Designing a minibinder against a bacterial DUF2829 domain-containing protein

Target sequence: MKTYIGTKIIEAEPEKRGEETGFKVRYPDGYVSWSPTQPFEDAYQSTDAMSFGHAVELMKRGERVARKGWNGKGMFIALNFGSHDFGDDPAPELIEGIPSALFNEGDKGTVTRLPSFMMRTASGATLNGWLASQSDMLARDWQLVGE

Starting binder sequence: SEELVEEGRAKMEELVEQLKNLPPLERQLKIEQLHDAAQANEGGLDDIVQDMLIFFLNGLQQMSGPSIDAMLAEADQVVEQFRKFVAEQEAAAQ

Predicted complex (target, then binder):
């Protein structure tokens, strides 16, 4: 037996079946199922309060995230995507979970620029090369931030 | 603006004092703690002063111990970097 770990983005809402509490779950392909509360809560975190690992997966998709304590001032972090040469390969999801289109934007196809974190500060400035502290990496209060 | 410069200067002096006499590991942990506090704006500081602290502490996290020692020994340079930062931020706001 081999061990696997996954990340999956779903939509869900509370729904009872008889006296049992649970969730109606919609998967990315449109499939809908029902899960009891405990298995659902074991499998998923809300994007209002998630781990840094989940926040990173969302940033790889172009999203912005922040700690709960920052959010009131419009602060967030995101990925500055690097550049790389995919050649003619049309399969962007196959590389590190980051679509190739996000990589091709930078230095016109030289392949030396790596992704890094950026922070938007409360004053609206940009910090390139934001570094997560130990407490940032271990936190569970990361939230998805809108535009 | 002069009040803002003084707020930043006083905060930078406080930060330098907190760091200058710590052993290397304790200083590293303190820098991360101060960085977290600045990001949460625990001091209720003006946005520009908060930015200054975030930029400075983020930078310290990347520096070697000897480089930090040299910077802290030159307290006047630290204050001057703040004055330059404030001037640049005020110019960009125009």
């Amino acid at each position: 037996m081999k061990t696997y770990i996954g990340t999956k983005i779903i939509e869900a809402e509370p729904e009872k079946r008889g006296e049992e509490t649970g969730f109606k779950v919609r998967y990315p392909d449109g499939y809908v199922s029902w899960s009891p509360t405990q298995p659902f809560e074991d499998a998923y975190q809300s994007t209002d309060a998630m781990s840094f690992g989940h926040a990173v997966e969302l940033m790889k998709r172009g999203e912005r995230v922040a700690r709960k304590g920052w959010n009131g001032k419009g602060m967030f972090i995101a990925l500055n995507f690097g550049s790389h040469d995919f050649g003619d390969d049309p399969a962007p999801e196959l590389i590190e979970g980051i679509p190739s289109a996000l990589f091709n934007e930078g230095d016109k196809g030289t392949v030396t620029r790596l992704p890094s974190f950026m922070m938007r500060t409360a004053s609206g400035a940009t910090l390139n090369g934001w570094l997560a502290s130990q407490s940032d990496m271990l936190a569970r209060d990361w939230q998805l931030v809108g535009e | 603006s002069e009040e803002l410069v003084e707020e930043g200067r006083a905060k930078m002096e406080e930060l330098v004092e907190q760091l200058k006499n710590l052993p290397p590991l304790e200083r590293q942990l303190k820098i991360e703690q101060l960085h977290d506090a600045a990001q949460a704006n625990e001091g209720g500081l003006d946005d520009i002063v908060q930015d200054m602290l975030i930029f400075f502490l983020n930078g310290l996290q990347q520096m070697s111990g000897p480089s930090i020692d040299a910077m802290l020994a030159e307290a006047d340079q630290v204050v001057e970097q703040f004055r330059k930062f404030v001037a640049e931020q005020e110019a960009a706001a125009q």

The site consists mostly of target loops and strands, around Arg67 to Met75 and Met119 to Asp136. The starting binder meets it with its second and third helices. All structures and outcomes here are computed by a model, and none is measured.

Q: Binder Asn58, in helix 3, rests against target Leu127 and hydrogen-bonds to the backbone of Gly129 and Leu131. What does N58T do?

A: Predicted binding is reduced, and the model cannot place the binder reliably. Threonine is shorter and lacks the amide, so it probably cannot reach the same backbone groups.

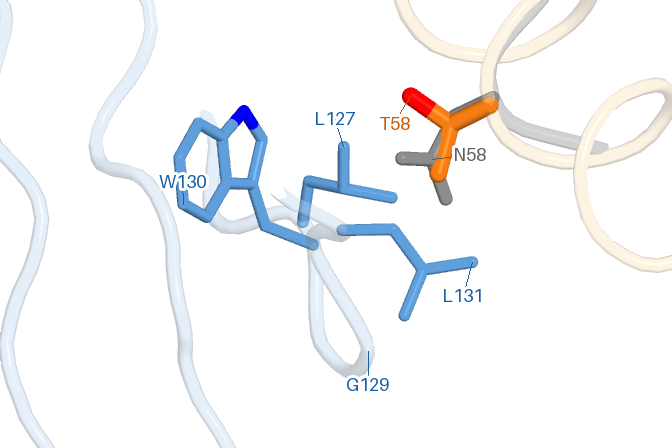
N58T near target Leu127, Gly129, Trp130 and Leu131, with the old side chain gray, the new one orange and the target blue. In every panel, a dashed line is a polar contact in that particular model; some don't hold up in repeat predictions, and the text doesn't count them.

Q: Binder Ile54, one turn earlier, leans on target Met119. How does I54N fare?

A: Predicted affinity falls, and the binding position becomes uncertain. A polar amide is presumably a poor replacement in nonpolar surroundings, and it may also weaken the helix.

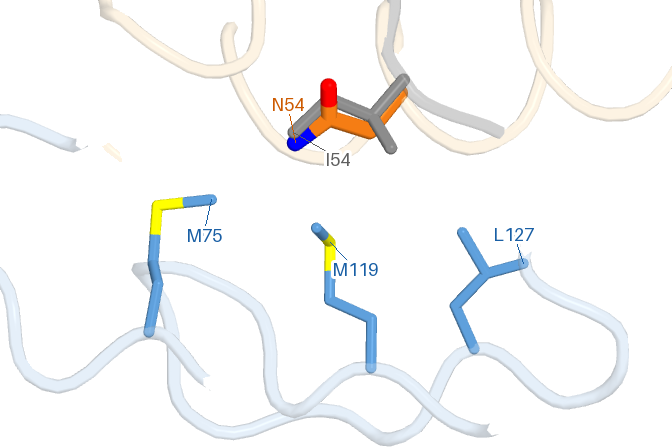
I54N near target Met75, Met119 and Leu127.

Q: Binder Asp51, also in helix 3, sits against target Thr121 and hydrogen-bonds to it and to Ser123. What follows from D51S?

A: The design is far less likely to bind, by the model, and has no dependable placement. Serine can hydrogen-bond, but it probably lacks the reach to replace a carboxylate between these hydroxyls.

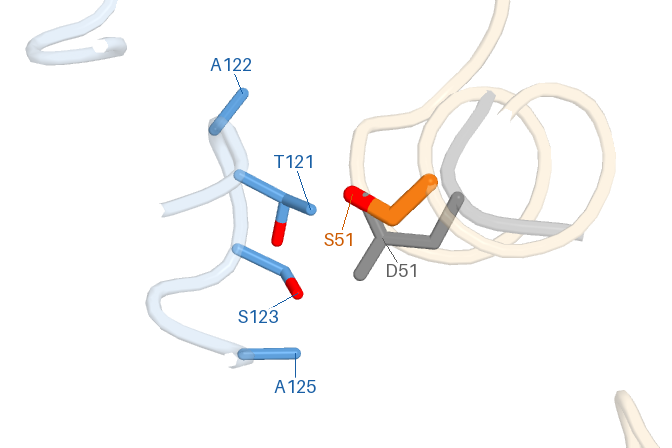
D51S laid onto the earlier design's pose, with target Thr121, Ala122, Ser123 and Ala125.

Q: Binder Phe55 lies against target Thr121 and Leu127. What happens with F55K?

A: Predicted affinity falls sharply, and no convincing complex emerges. A flexible, charged chain likely cannot cover this largely nonpolar patch as a flat ring does.

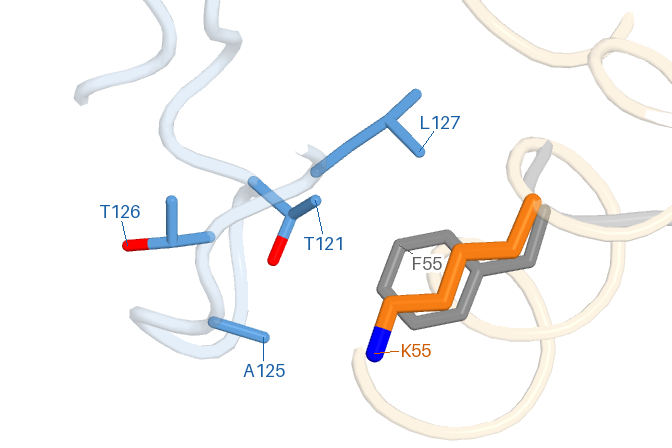
F55K laid onto the earlier design's pose, with target Thr121, Ala125, Thr126 and Leu127.

Q: Binder Ala40, in helix 2, only grazes target Gly69 and Trp70. What is the effect of A40F?

A: Predicted binding is improved, and this design becomes the running best. The ring settles against target Arg67, Gly69 and Trp70, while binder Gln50 gains a hydrogen bond to target Asn71. The extra surface covered may help, as may the new bond.

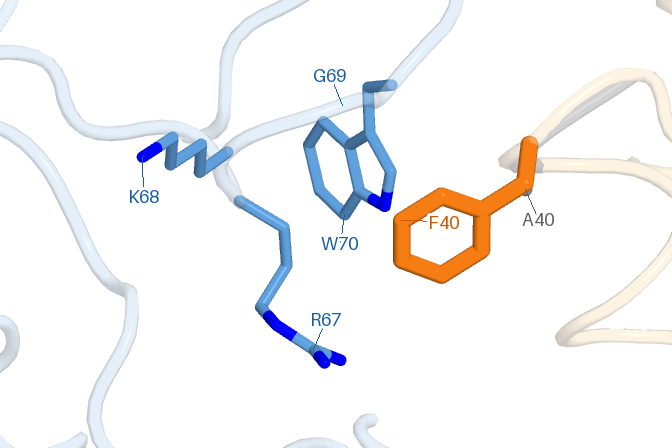
A40F near target Arg67, Lys68, Gly69 and Trp70.

Q: Binder Arg27, in helix 2, has no lasting contact with the target. What does R27Q do?

A: Predicted affinity rises greatly, and the substitution is kept. Gln27 makes no lasting contact either, so the effect appears indirect. Binder Asp51 now nestles against target Ala122 and bonds to the backbone of Ala122 and Ser123, while binder Ile54 leaves target Met119. The binder may sit a little differently, though the contacts do not show why.

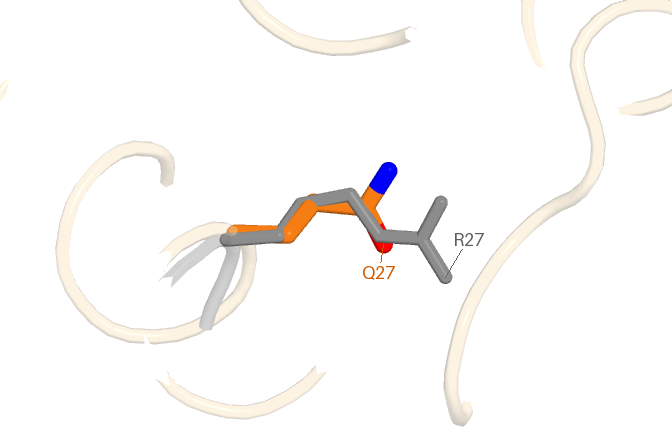
R27Q, with no target residue close enough to be drawn.

Q: Binder Phe85, in helix 4, covers target Ser123, Gly124 and Ala125. How does F85L compare with the running best?

A: Predicted binding is essentially unchanged, so Phe85 stays. Leucine merely brushes Ala125, which suggests that the ring's wider contact contributes little.

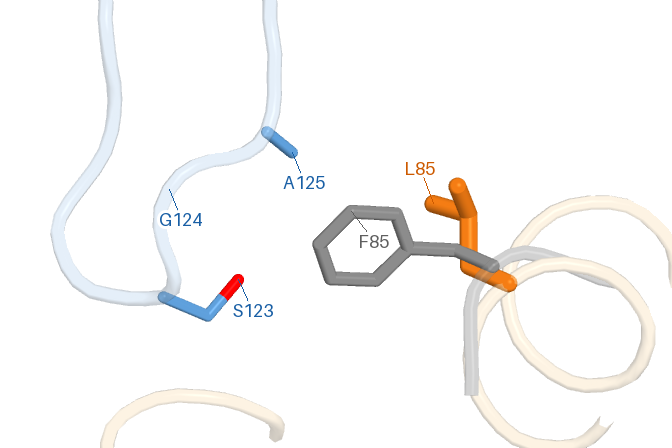
F85L near target Ser123, Gly124 and Ala125.

Q: Binder Ile48, in helix 3, touches target Ser123. What comes of I48V?

A: The design is about as likely to bind, by the model, and is not adopted. The shorter valine hardly reaches Ser123, so this contact seems dispensable.

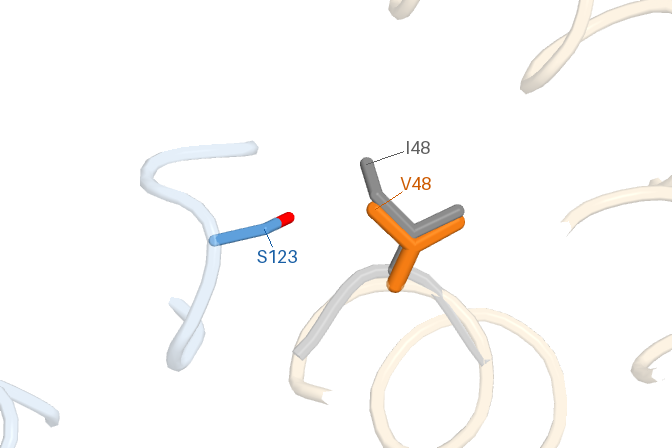
I48V near target Ser123.

Q: Binder Asp51 now lies against target Thr121, Ala122 and Ser123, hydrogen-bonding to each through side chain or backbone. What about D51M?

A: Predicted binding is severely reduced, and the model finds no trustworthy arrangement. Methionine offers length but no carboxylate, probably leaving the loop's polar groups without a partner.

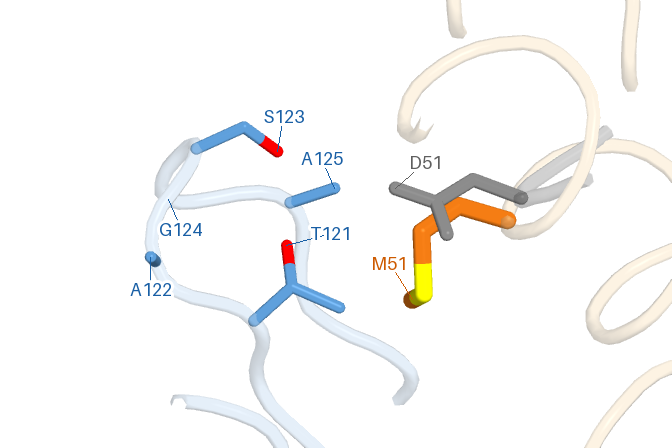
D51M laid onto the earlier design's pose, with target Thr121 through Ala125.

Q: In the running best, binder Phe55 rests on target Ala125 and Leu127. How does F55I fare?

A: There is a large fall in predicted affinity. Isoleucine makes only faint contact with Leu127. Taken with the lysine result, this suggests that being nonpolar is not enough, and that the ring's size and shape matter.

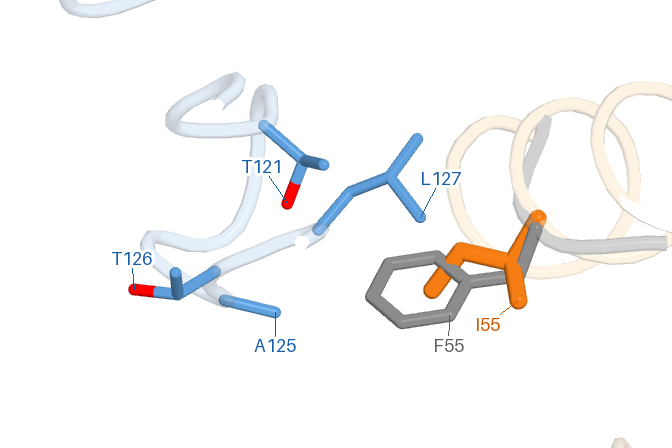
F55I near target Thr121, Ala125, Thr126 and Leu127.

Q: Binder Phe40 lies along target Arg67, Gly69 and Trp70. What happens when F40A restores the original residue?

A: Predicted affinity holds about level, and the running best keeps Phe40. The ring's contacts go, and the Ala40 backbone hydrogen-bonds to target Asn71. The earlier benefit of phenylalanine may depend on context, mattering less once Gln27 is present.

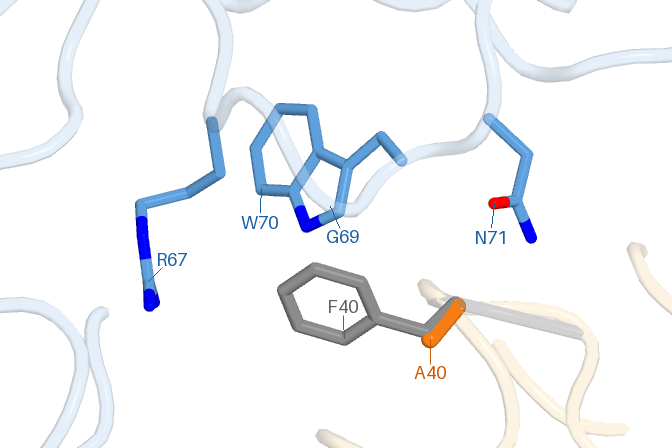
F40A near target Arg67, Gly69, Trp70 and Asn71.

Q: Binder His35, in helix 2, just skims target Trp130 and Leu131. What does H35K do?

A: This design is more likely to bind, by the model, and becomes the running best. Lys35 hydrogen-bonds to the backbone of target Leu131. Binder Gln61 also gains contact with Leu131 and a bond to the backbone of target Ala132. Lysine's longer reach probably lets its amine find a carbonyl that histidine misses.

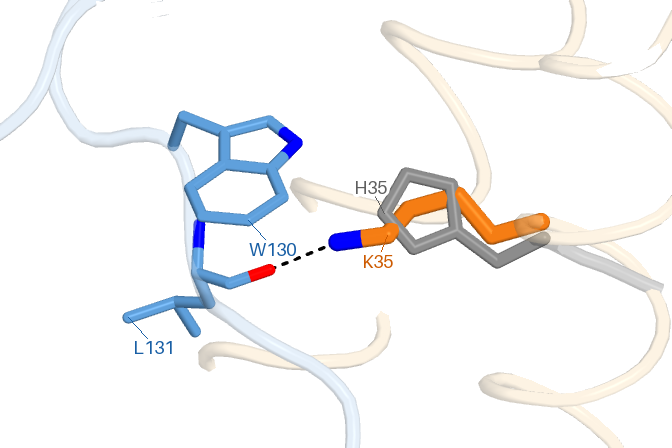
H35K near target Trp130 and Leu131.

Q: Binder Asp51 retains its hydrogen bonds across target Thr121 to Ser123. What follows from D51H?

A: Predicted affinity drops steeply, with no reliable docking. Histidine is polar, but bulkier and not negatively charged. Together with serine and methionine, it suggests that this loop needs a compact carboxylate to accept its hydrogen bonds.

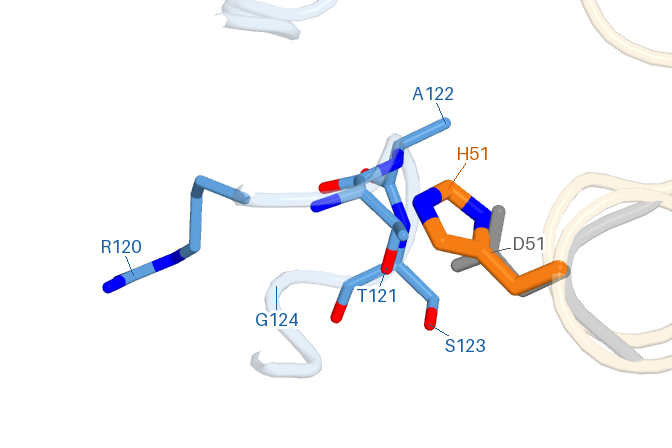
D51H laid onto the earlier design's pose, with target Arg120 through Gly124.

Q: Binder Phe40 still meets target Arg67, Gly69 and Trp70. How does F40L compare?

A: The model sees little difference in predicted binding, and Phe40 remains. Leucine keeps contact only with Gly69. Like the return to alanine, this implies that the ring is optional in these later designs.

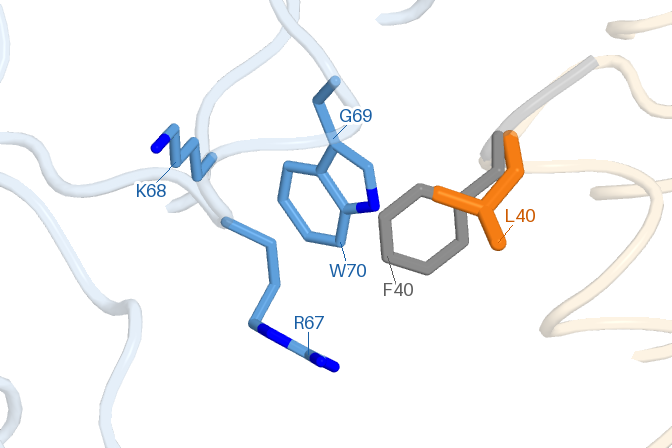
F40L near target Arg67, Lys68, Gly69 and Trp70.

Q: Binder Asp47, in helix 3, forms a salt bridge with target Lys73, hydrogen-bonds to Asn71 and touches Ala122 and Ser123. What is the effect of D47N?

A: Predicted binding is about the same, so Asp47 stays. Asparagine hydrogen-bonds to Lys73 and the Ala122 backbone, and still touches Ala122 and Ser123. These bonds plausibly make up for the lost salt bridge and Asn71 bond.

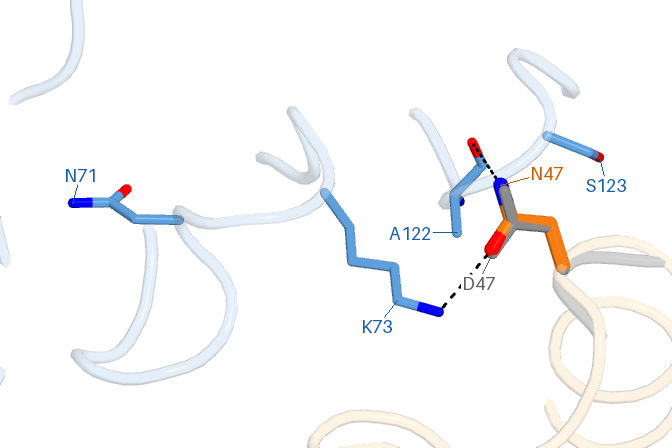
D47N near target Asn71, Lys73, Ala122 and Ser123.

Q: Binder Phe85 still spans target Ser123 to Ala125. What does F85L do with Lys35 present?

A: Predicted affinity scarcely moves, and the running best stands. Leucine again only grazes Ala125. Binder Phe82 also loses contact with Ala125, and binder Gln89 loses its bond to the Ser123 backbone, suggesting that these helix 4 contacts are secondary.

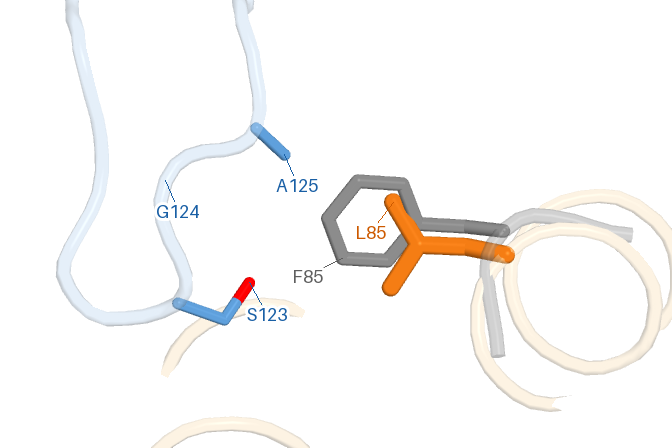
F85L in the Lys35 design, near target Ser123, Gly124 and Ala125.

The best design overall carries R27Q, H35K and A40F. The model places it confidently and rates it far more likely to bind than the start.

Final binder sequence: SEELVEEGRAKMEELVEQLKNLPPLEQQLKIEQLKDAAQFNEGGLDDIVQDMLIFFLNGLQQMSGPSIDAMLAEADQVVEQFRKFVAEQEAAAQ

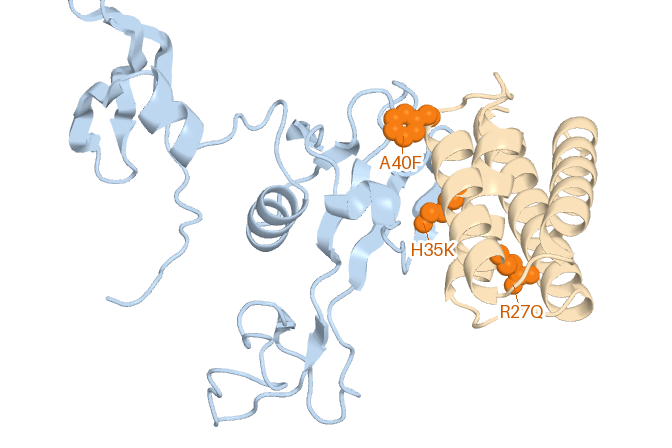
The final complex, with the target pale blue, the binder pale orange and the side chains that differ from the start as orange spheres.

The predictions favor an interface anchored on binder helix 3: aspartate at 51 for the target's Thr121 to Ser123 loop, phenylalanine at 55 over target Ala125 and Leu127, and asparagine at 58 for the backbone of target Gly129 and Leu131. They also prefer isoleucine to asparagine at 54, although that was compared only in the starting design.

On binder helix 2, they favor lysine at 35, reaching the target's Leu131 backbone, and glutamine over arginine at 27, away from the interface. Phenylalanine at 40 helps early but later proves replaceable. Binder positions 47, 48 and 85 tolerate the conservative changes tried, while helix 2 contacts from Glu32, Asp36 and Gln39 remain untested. The main things to avoid, by the model, are losing the carboxylate at 51, the ring at 55 or the amide at 58.